A tryptophan in a loop of cerato-platanin, from a Boletales fungus, offers a binder a broad aromatic face, flanked by small residues with accessible backbone. The binder here is a 63-residue helical miniprotein. All structures and binding outcomes below are computed, not measured.

Target: MKFTTVFVALATFSLHAFALNGPVEVTYNTIYDNPDTPLSATACSNGDNGLQTKGFQTLGDLPTFPFVGGIPGLTWNSPYCGSCWQLSYTSGTTTNTVYVTAVDGAWSFNLSQEAMDTLTGGLAVEKGTVTAVATQVDPSVCGM

Starting binder: NEERERKLREYKKKLDKLMSDKEELFLMIMEETDPKKKKELKKMYQEVSEEAIKYAKKISALE

Computed backbone of the complex, before any changes:
């Protein structure tokens, strides 16, 4: 029982980590292509974990702009604000990879159109939604 | 001047309300299981988000 409980807890934790790292829906919104989009209008605005608190005012101030977007479940002042995500998209034998900084909440990896076009080889508008593989990486990879 | 400061206070109050509404909508979307209702909530969320950006920019222009 005790050992079984530990495995269930570890498996549940691993499934949550695997669900965060793994196949994700990717969409775009051109709000994230605008360097003047204010962080004060995002979930990563003020608060201890906010990006304004770290000295950023607009999306264009971020090192990876326009490789930025919203991620699932990120609420106001989330510890995921400023987190860095590797996204890999495979079509046929070609795999494209981008690194994006999380700046907002969404129900998908909701990127700038430029970031989604880079990921998909120019198919953001045509497809609207794709599945990619997400892996959280150290924030320093995004210059955070 | 007093008019600029009055507008700034007004816009900040509006932005605070919009960001609160945006967060509430976001939480509702995450809990909604009906695809039709979820789509409607997402549309409302986008409208509130765009309005929030509008006021955030108005604030920046006056500061």
């Amino acid at each position: 029982m005790k050992f079984t409980t530990v495995f269930v807890a570890l498996a549940t934790f691993s499934l949550h980590a695997f669900a965060l790292n793994g196949p994700v829906e990717v969409t775009y919104n051109t709000i994230y292509d605008n360097p003047d989009t204010p962080l004060s209008a995002t979930a990563c605005s003020n608060g201890d974990n906010g990006l304004q608190t770290k000295g950023f005012q607009t999306l264009g101030d971020l090192p990876t702009f326009p490789f930025v977007g919203g991620i699932p479940g990120l609420t106001w002042n989330s510890p995921y604000c400023g987190s860095c995500w590797q996204l890999s998209y495979t079509s046929g034998t070609t795999t494209n990879t981008v690194y994006v900084t999380a700046v907002d909440g969404a129900w998908s990896f909701n990127l700038s159109q430029e970031a989604m076009d880079t990921l998909t080889g120019g198919l953001a508008v045509e497809k609207g939604t794709v599945t990619a593989v997400a892996t959280q990486v150290d924030p320093s990879v995004c210059g955070m | 001047n007093e008019e600029r400061e009055r507008k700034l206070r007004e816009y900040k109050k509006k932005l605070d309300k919009l960001m609160s509404d945006k967060e509430e909508l976001f939480l509702m979307i995450m809990e909604e299981t009906d695809p039709k209702k979820k789509k409607e909530l997402k549309k409302m969320y986008q409208e509130v988000s765009e309005e929030a950006i509008k006021y955030a920019k108005k604030i920046s222009a006056l500061e």

That tryptophan is the target's W107, and the binder's F26, I29, K42 and Y45 gather around it. Elsewhere on the binder's first helix, K22 forms a salt bridge with target D104, and M19 rests on target A41 and T42. The second helix reaches target I31 and P38. Mutations always refer to the binder, and each variant is built on and compared with the incumbent, the best design so far.

## Variant 1: K42M/Q46L

K42 lies against target W107, and Q46 grazes target N29. Predicted affinity falls sharply, and the binder can no longer be placed reliably. Both mutations trade polar tips for hydrocarbon-rich ones, which may suit this edge of the site poorly, but their effects cannot be separated.

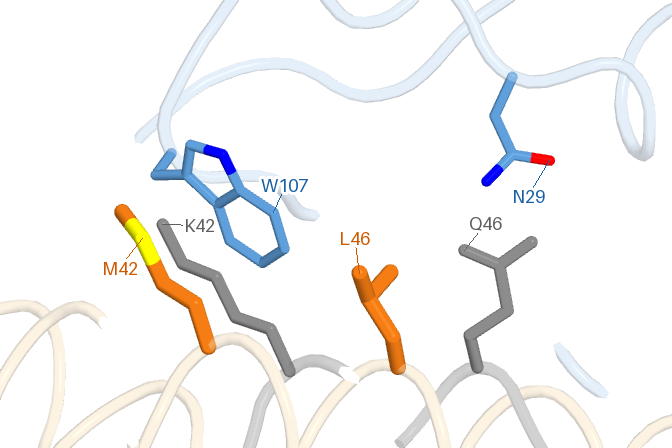
Q46L and K42M near N29 and W107, with old side chains gray, new ones orange and target residues blue. The close-ups each come from a single predicted structure, whose polar contacts are dashed; the description keeps to bonds found in a majority of the models.

## Variant 2: L25I

L25, on the first helix, has no consistent contact with the target. The mutation is predicted to be advantageous, and the variant becomes the incumbent. I25 also stays off the target, so contacts do not explain the gain; altered packing within the binder is one possibility.

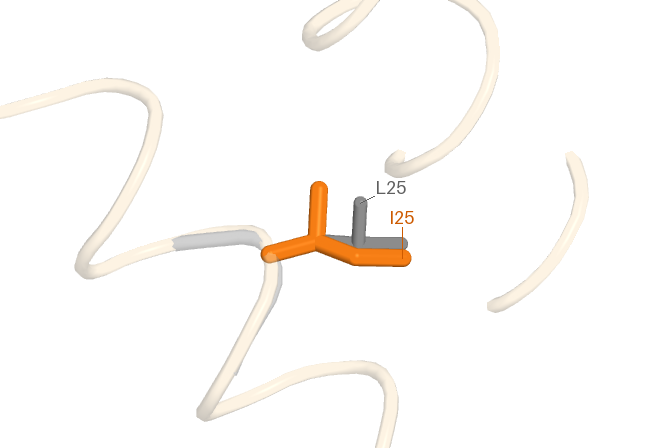
L25I, with the old binder laid onto the new pose and no target residue close enough to draw.

## Variant 3: L15Y/E23K

L15 brushes target S40, while E23 lies against target T75 and W76 and hydrogen-bonds to the W76 backbone. The pair is strongly disfavored by the calculation, leaving no dependable pose. Lysine cannot accept a hydrogen bond as glutamate can, though the bulky tyrosine may also be responsible.

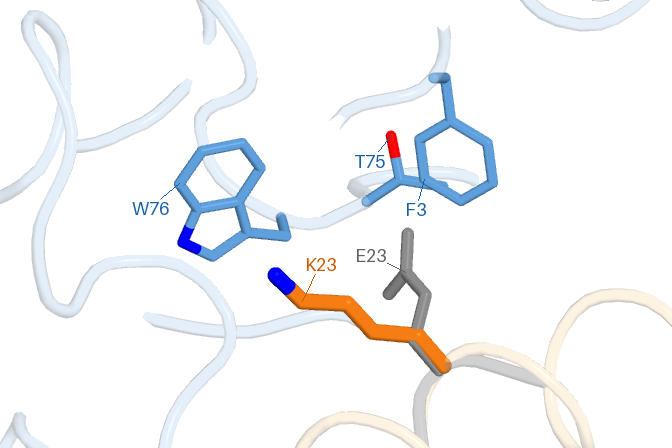
E23K beside target F3, T75 and W76, with the variant laid onto the earlier pose.

## Variant 4: E23Q

This mutation removes the charge from the residue bonded to target W76 while keeping its shape. Computed binding goes down steeply. Q23 loses the hydrogen bond and the T75 contact and only skims W76, while binder M30 settles against target G73. Losing that anchor probably accounts for the drop in this background.

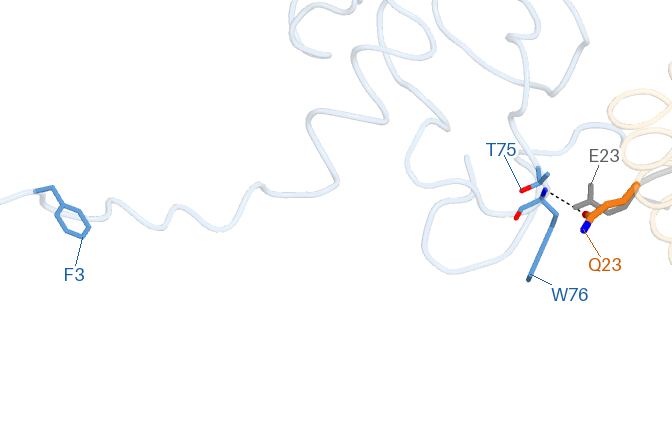
E23Q with target F3, T75 and W76.

## Variant 5: L27T/I53T

L27 makes slight contact with target T75, and I53 sits against target I31 and A41. The variant is predicted to be very damaging, and its placement is uncertain. Threonine offers less hydrophobic surface to I31 and is a poor helix former, so either mutation could contribute.

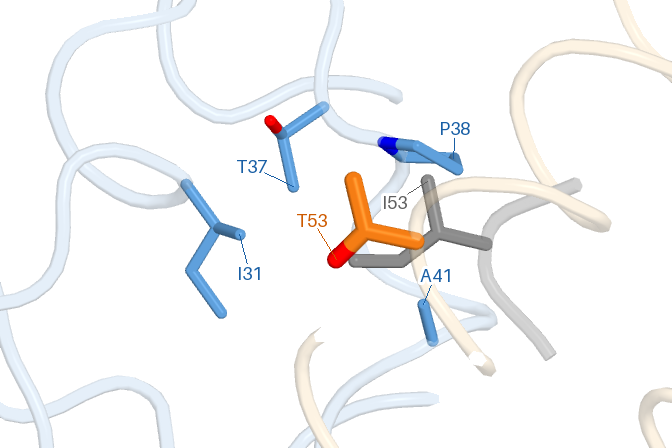
I53T near target I31, T37, P38 and A41.

## Variant 6: M30V/K42A

M30 lightly touches target G73 and A106, and K42 flanks W107. Predicted affinity falls a long way, with no trustworthy pose. Both replacements are shorter, so they may fail to reach the surface around the tryptophan.

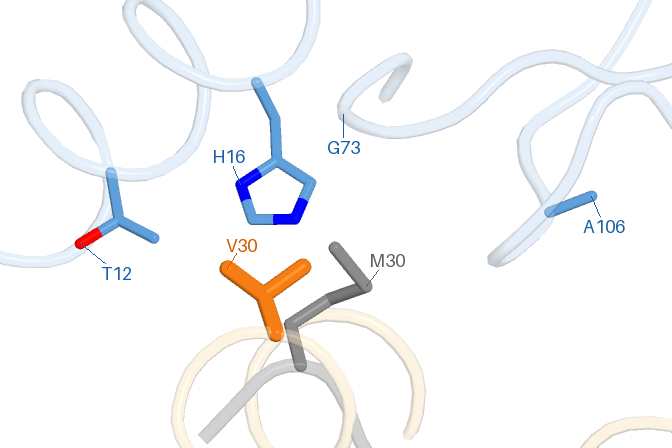
M30V with target T12, H16, G73 and A106.

## Variant 7: A52I/I53L

A52 only just meets target A41, and its neighbor I53 covers I31 and A41. The calculation heavily disfavors the pair and settles on no convincing complex. Added bulk at 52 could crowd A41, but neither mutation is tested alone.

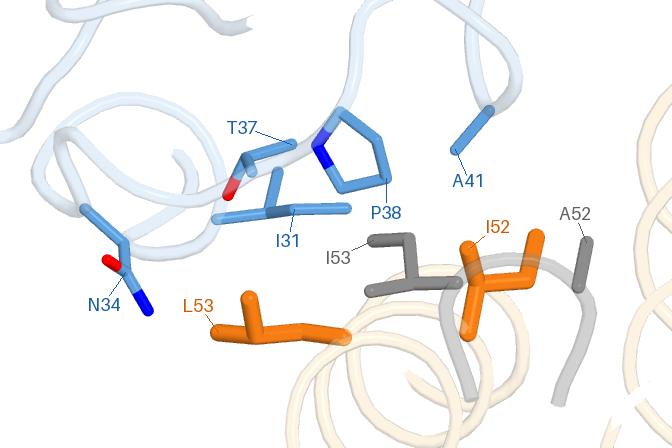
I53L and A52I facing target I31, N34, T37, P38 and A41.

## Variant 8: I53Y/K57I

I53 contacts target I31 and A41, and K57, one turn along, leans on P38. Computed binding drops far below the incumbent's, and the pose becomes unreliable. A tyrosine ring may be too large here, or isoleucine may lack the lysine's reach.

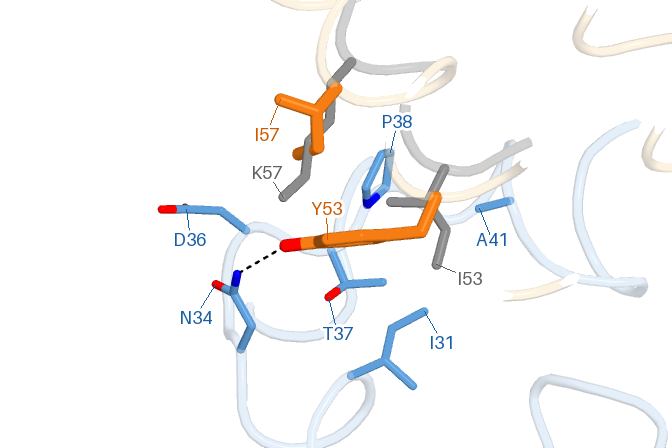
I53Y and K57I along target I31, N34, D36, T37, P38 and A41.

## Variant 9: K22A/E23I

K22 pairs with target D104 and hydrogen-bonds to the A41 backbone, while E23 bonds to the W76 backbone. The change is predicted to be severely damaging, and no clear binding mode emerges. Neither new side chain can make these polar interactions, which is the likely cause.

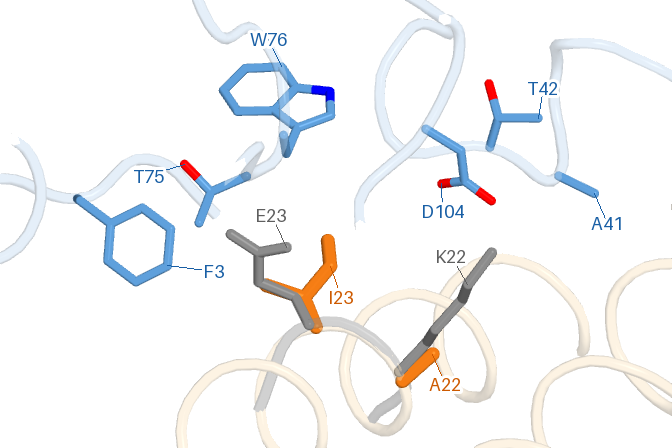
E23I and K22A near target A41, T42, T75, W76 and D104, with the variant laid onto the earlier pose.

## Variant 10: K54E

This reverses a charge on the second helix, at a position with no regular target contact. Predicted affinity falls markedly. E54 does not engage the target either, and binder I53 even gains contact with P38, so the contacts leave the loss unexplained. Longer-range repulsion from acidic target residues such as D36 is only a guess.

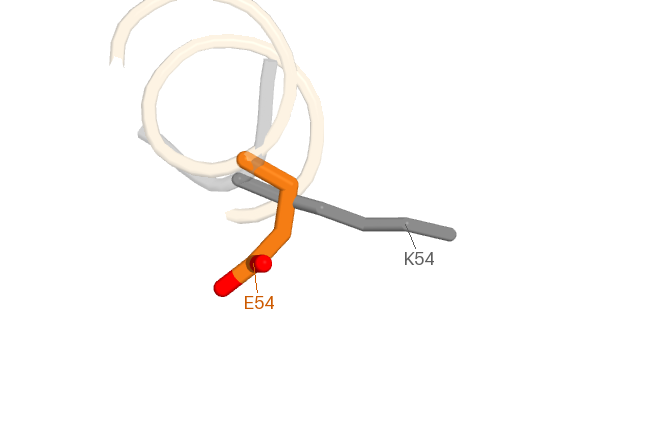
K54E, with no target residue close enough to draw.

## Variant 11: M19Q/I53F

M19 rests on target A41 and T42, and I53 meets I31 and A41. Together the mutations are strongly disfavored by the calculation, which cannot position the binder with confidence. A polar group at 19 or a rigid ring at 53 could spoil the fit around A41.

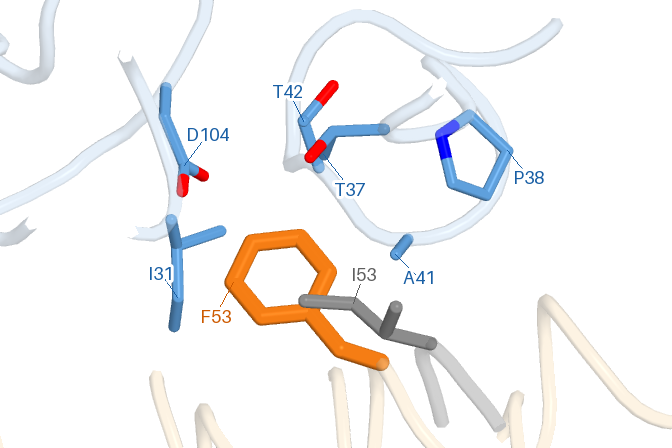
I53F with target I31, T37, P38, A41, T42 and D104.

## Variant 12: M30Q/A56S

M30 skims target G73 and A106, and A56 sits against P38. Computed binding goes down substantially. S56 keeps P38 and adds a hydrogen bond to target S40, while Q30 only grazes W107. The pose shifts, however, and binder E23 and K57 lose their packing against W76 and P38, respectively. The new bond apparently cannot make up for a poorer fit elsewhere.

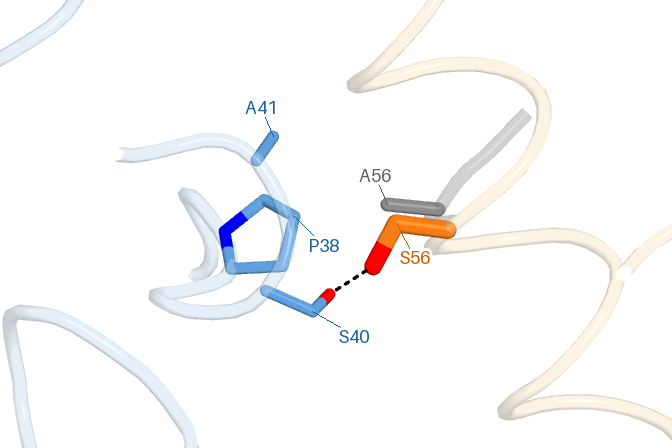
A56S beside target P38, S40 and A41.

## Variant 13: K22A/K42E

K22 holds target D104 and the A41 backbone, and K42 borders W107. The variant is predicted to be highly damaging and has no well-defined pose. It removes the salt bridge and puts a carboxylate by the aromatic ring, where a cation is generally more comfortable. Either could matter.

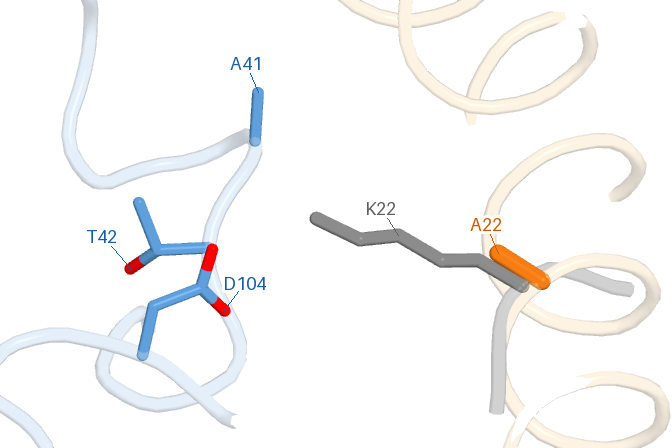
K22A near target A41, T42 and D104, with the variant laid onto the earlier pose.

## Variant 14: F26Q/I53L

In the incumbent, F26 lies over target G73, T75, G105 and A106, and I53 contacts I31 and A41. Predicted affinity rises, and both mutations carry forward.

Q26 still lies against G105 and A106 but now hydrogen-bonds to the backbones of target L74 and A106. L53 keeps only I31. Binder L15 gains target S40 and M30 gains P72 and G73, while E23 loses its packing against W76. An amide can satisfy exposed backbone groups that a phenyl ring merely covers, which plausibly explains the gain, although F26Q is not isolated. Leucine at 53 is evidently acceptable in this setting.

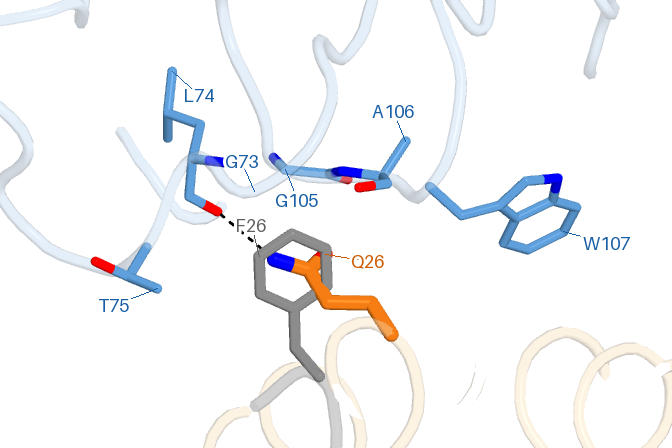
F26Q among target G73, L74, T75, G105, A106 and W107.

## Variant 15: E23Q/L53I

E23 now touches target T75 and still bonds to the W76 backbone, and L53 contacts I31. The pair is favored by the calculation and becomes the incumbent.

Q23 keeps both of the glutamate's interactions, and the restored I53 reaches I31 and T37. Binder L15 and A56 lose contact with target S40 and A41, respectively. Unlike in variant 4, glutamine holds the W76 bond, perhaps because Q26 seats the helix differently. The gain cannot be assigned to either mutation alone.

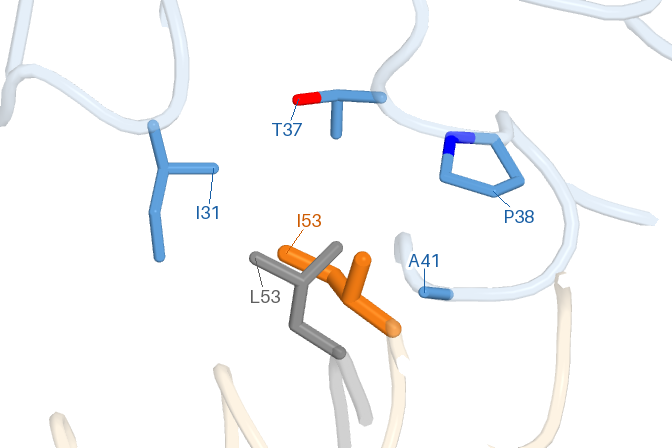
L53I with target I31, T37, P38 and A41.

## Variant 16: Q26W/K57N

Q26 bridges the backbones of target L74 and A106, and K57 rests on P38. Computed binding goes down sharply, with no credible pose. Tryptophan probably cannot reproduce that bridge in the space available, and the shorter asparagine may miss P38.

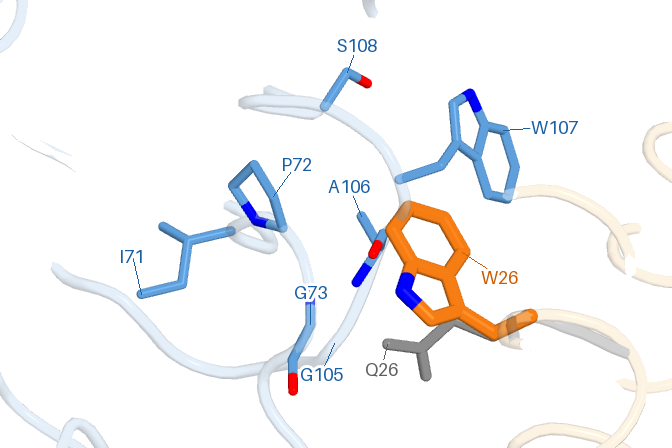
Q26W near target P72, G73, G105, A106 and W107, with the variant laid onto the earlier pose.

## What the target wants

The best design is variant 15, which differs from the start by E23Q/L25I/F26Q. It is predicted to bind far better than the start, with a confidently modelled interface.

Final binder: NEERERKLREYKKKLDKLMSDKQEIQLMIMEETDPKKKKELKKMYQEVSEEAIKYAKKISALE

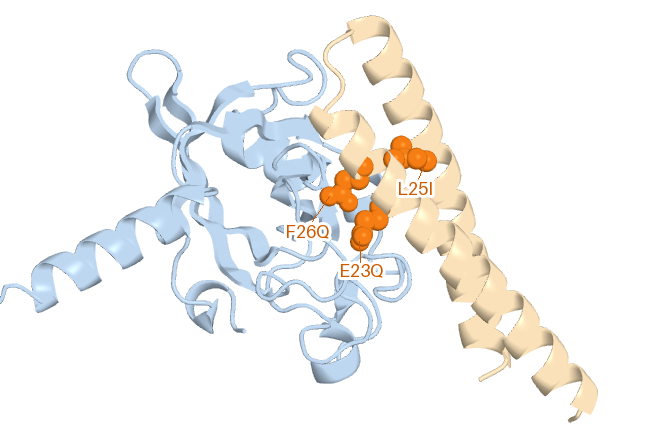
The final complex, with the target pale blue, the binder pale orange and side chains that differ from the start as orange spheres.

The predictions favor a polar center on the first helix: K22 for target D104 and the A41 backbone, Q26 for the L74 and A106 backbones, and a hydrogen-bonding residue at 23 for W76. Glutamine serves at 23 alongside Q26, but not in the F26 background.

Around that center, they favor long or aromatic side chains enclosing target W107, supplied by I29, M30, K42 and Y45. In the final model Y45 also bonds to the target's G105 backbone, and Q46 to N29. At the other end, M19 covers A41 and T42, a medium aliphatic residue at 53 meets I31, and A56 and K57 rest on P38. Away from the contacts, I25 and K54 are preferred for reasons that remain unclear.

The calculations argue against removing K22, shortening 30 or 42, enlarging 52, placing tryptophan at 26, and putting rings or threonine at 53. Those warnings come from paired mutations, so each is tentative for the individual position.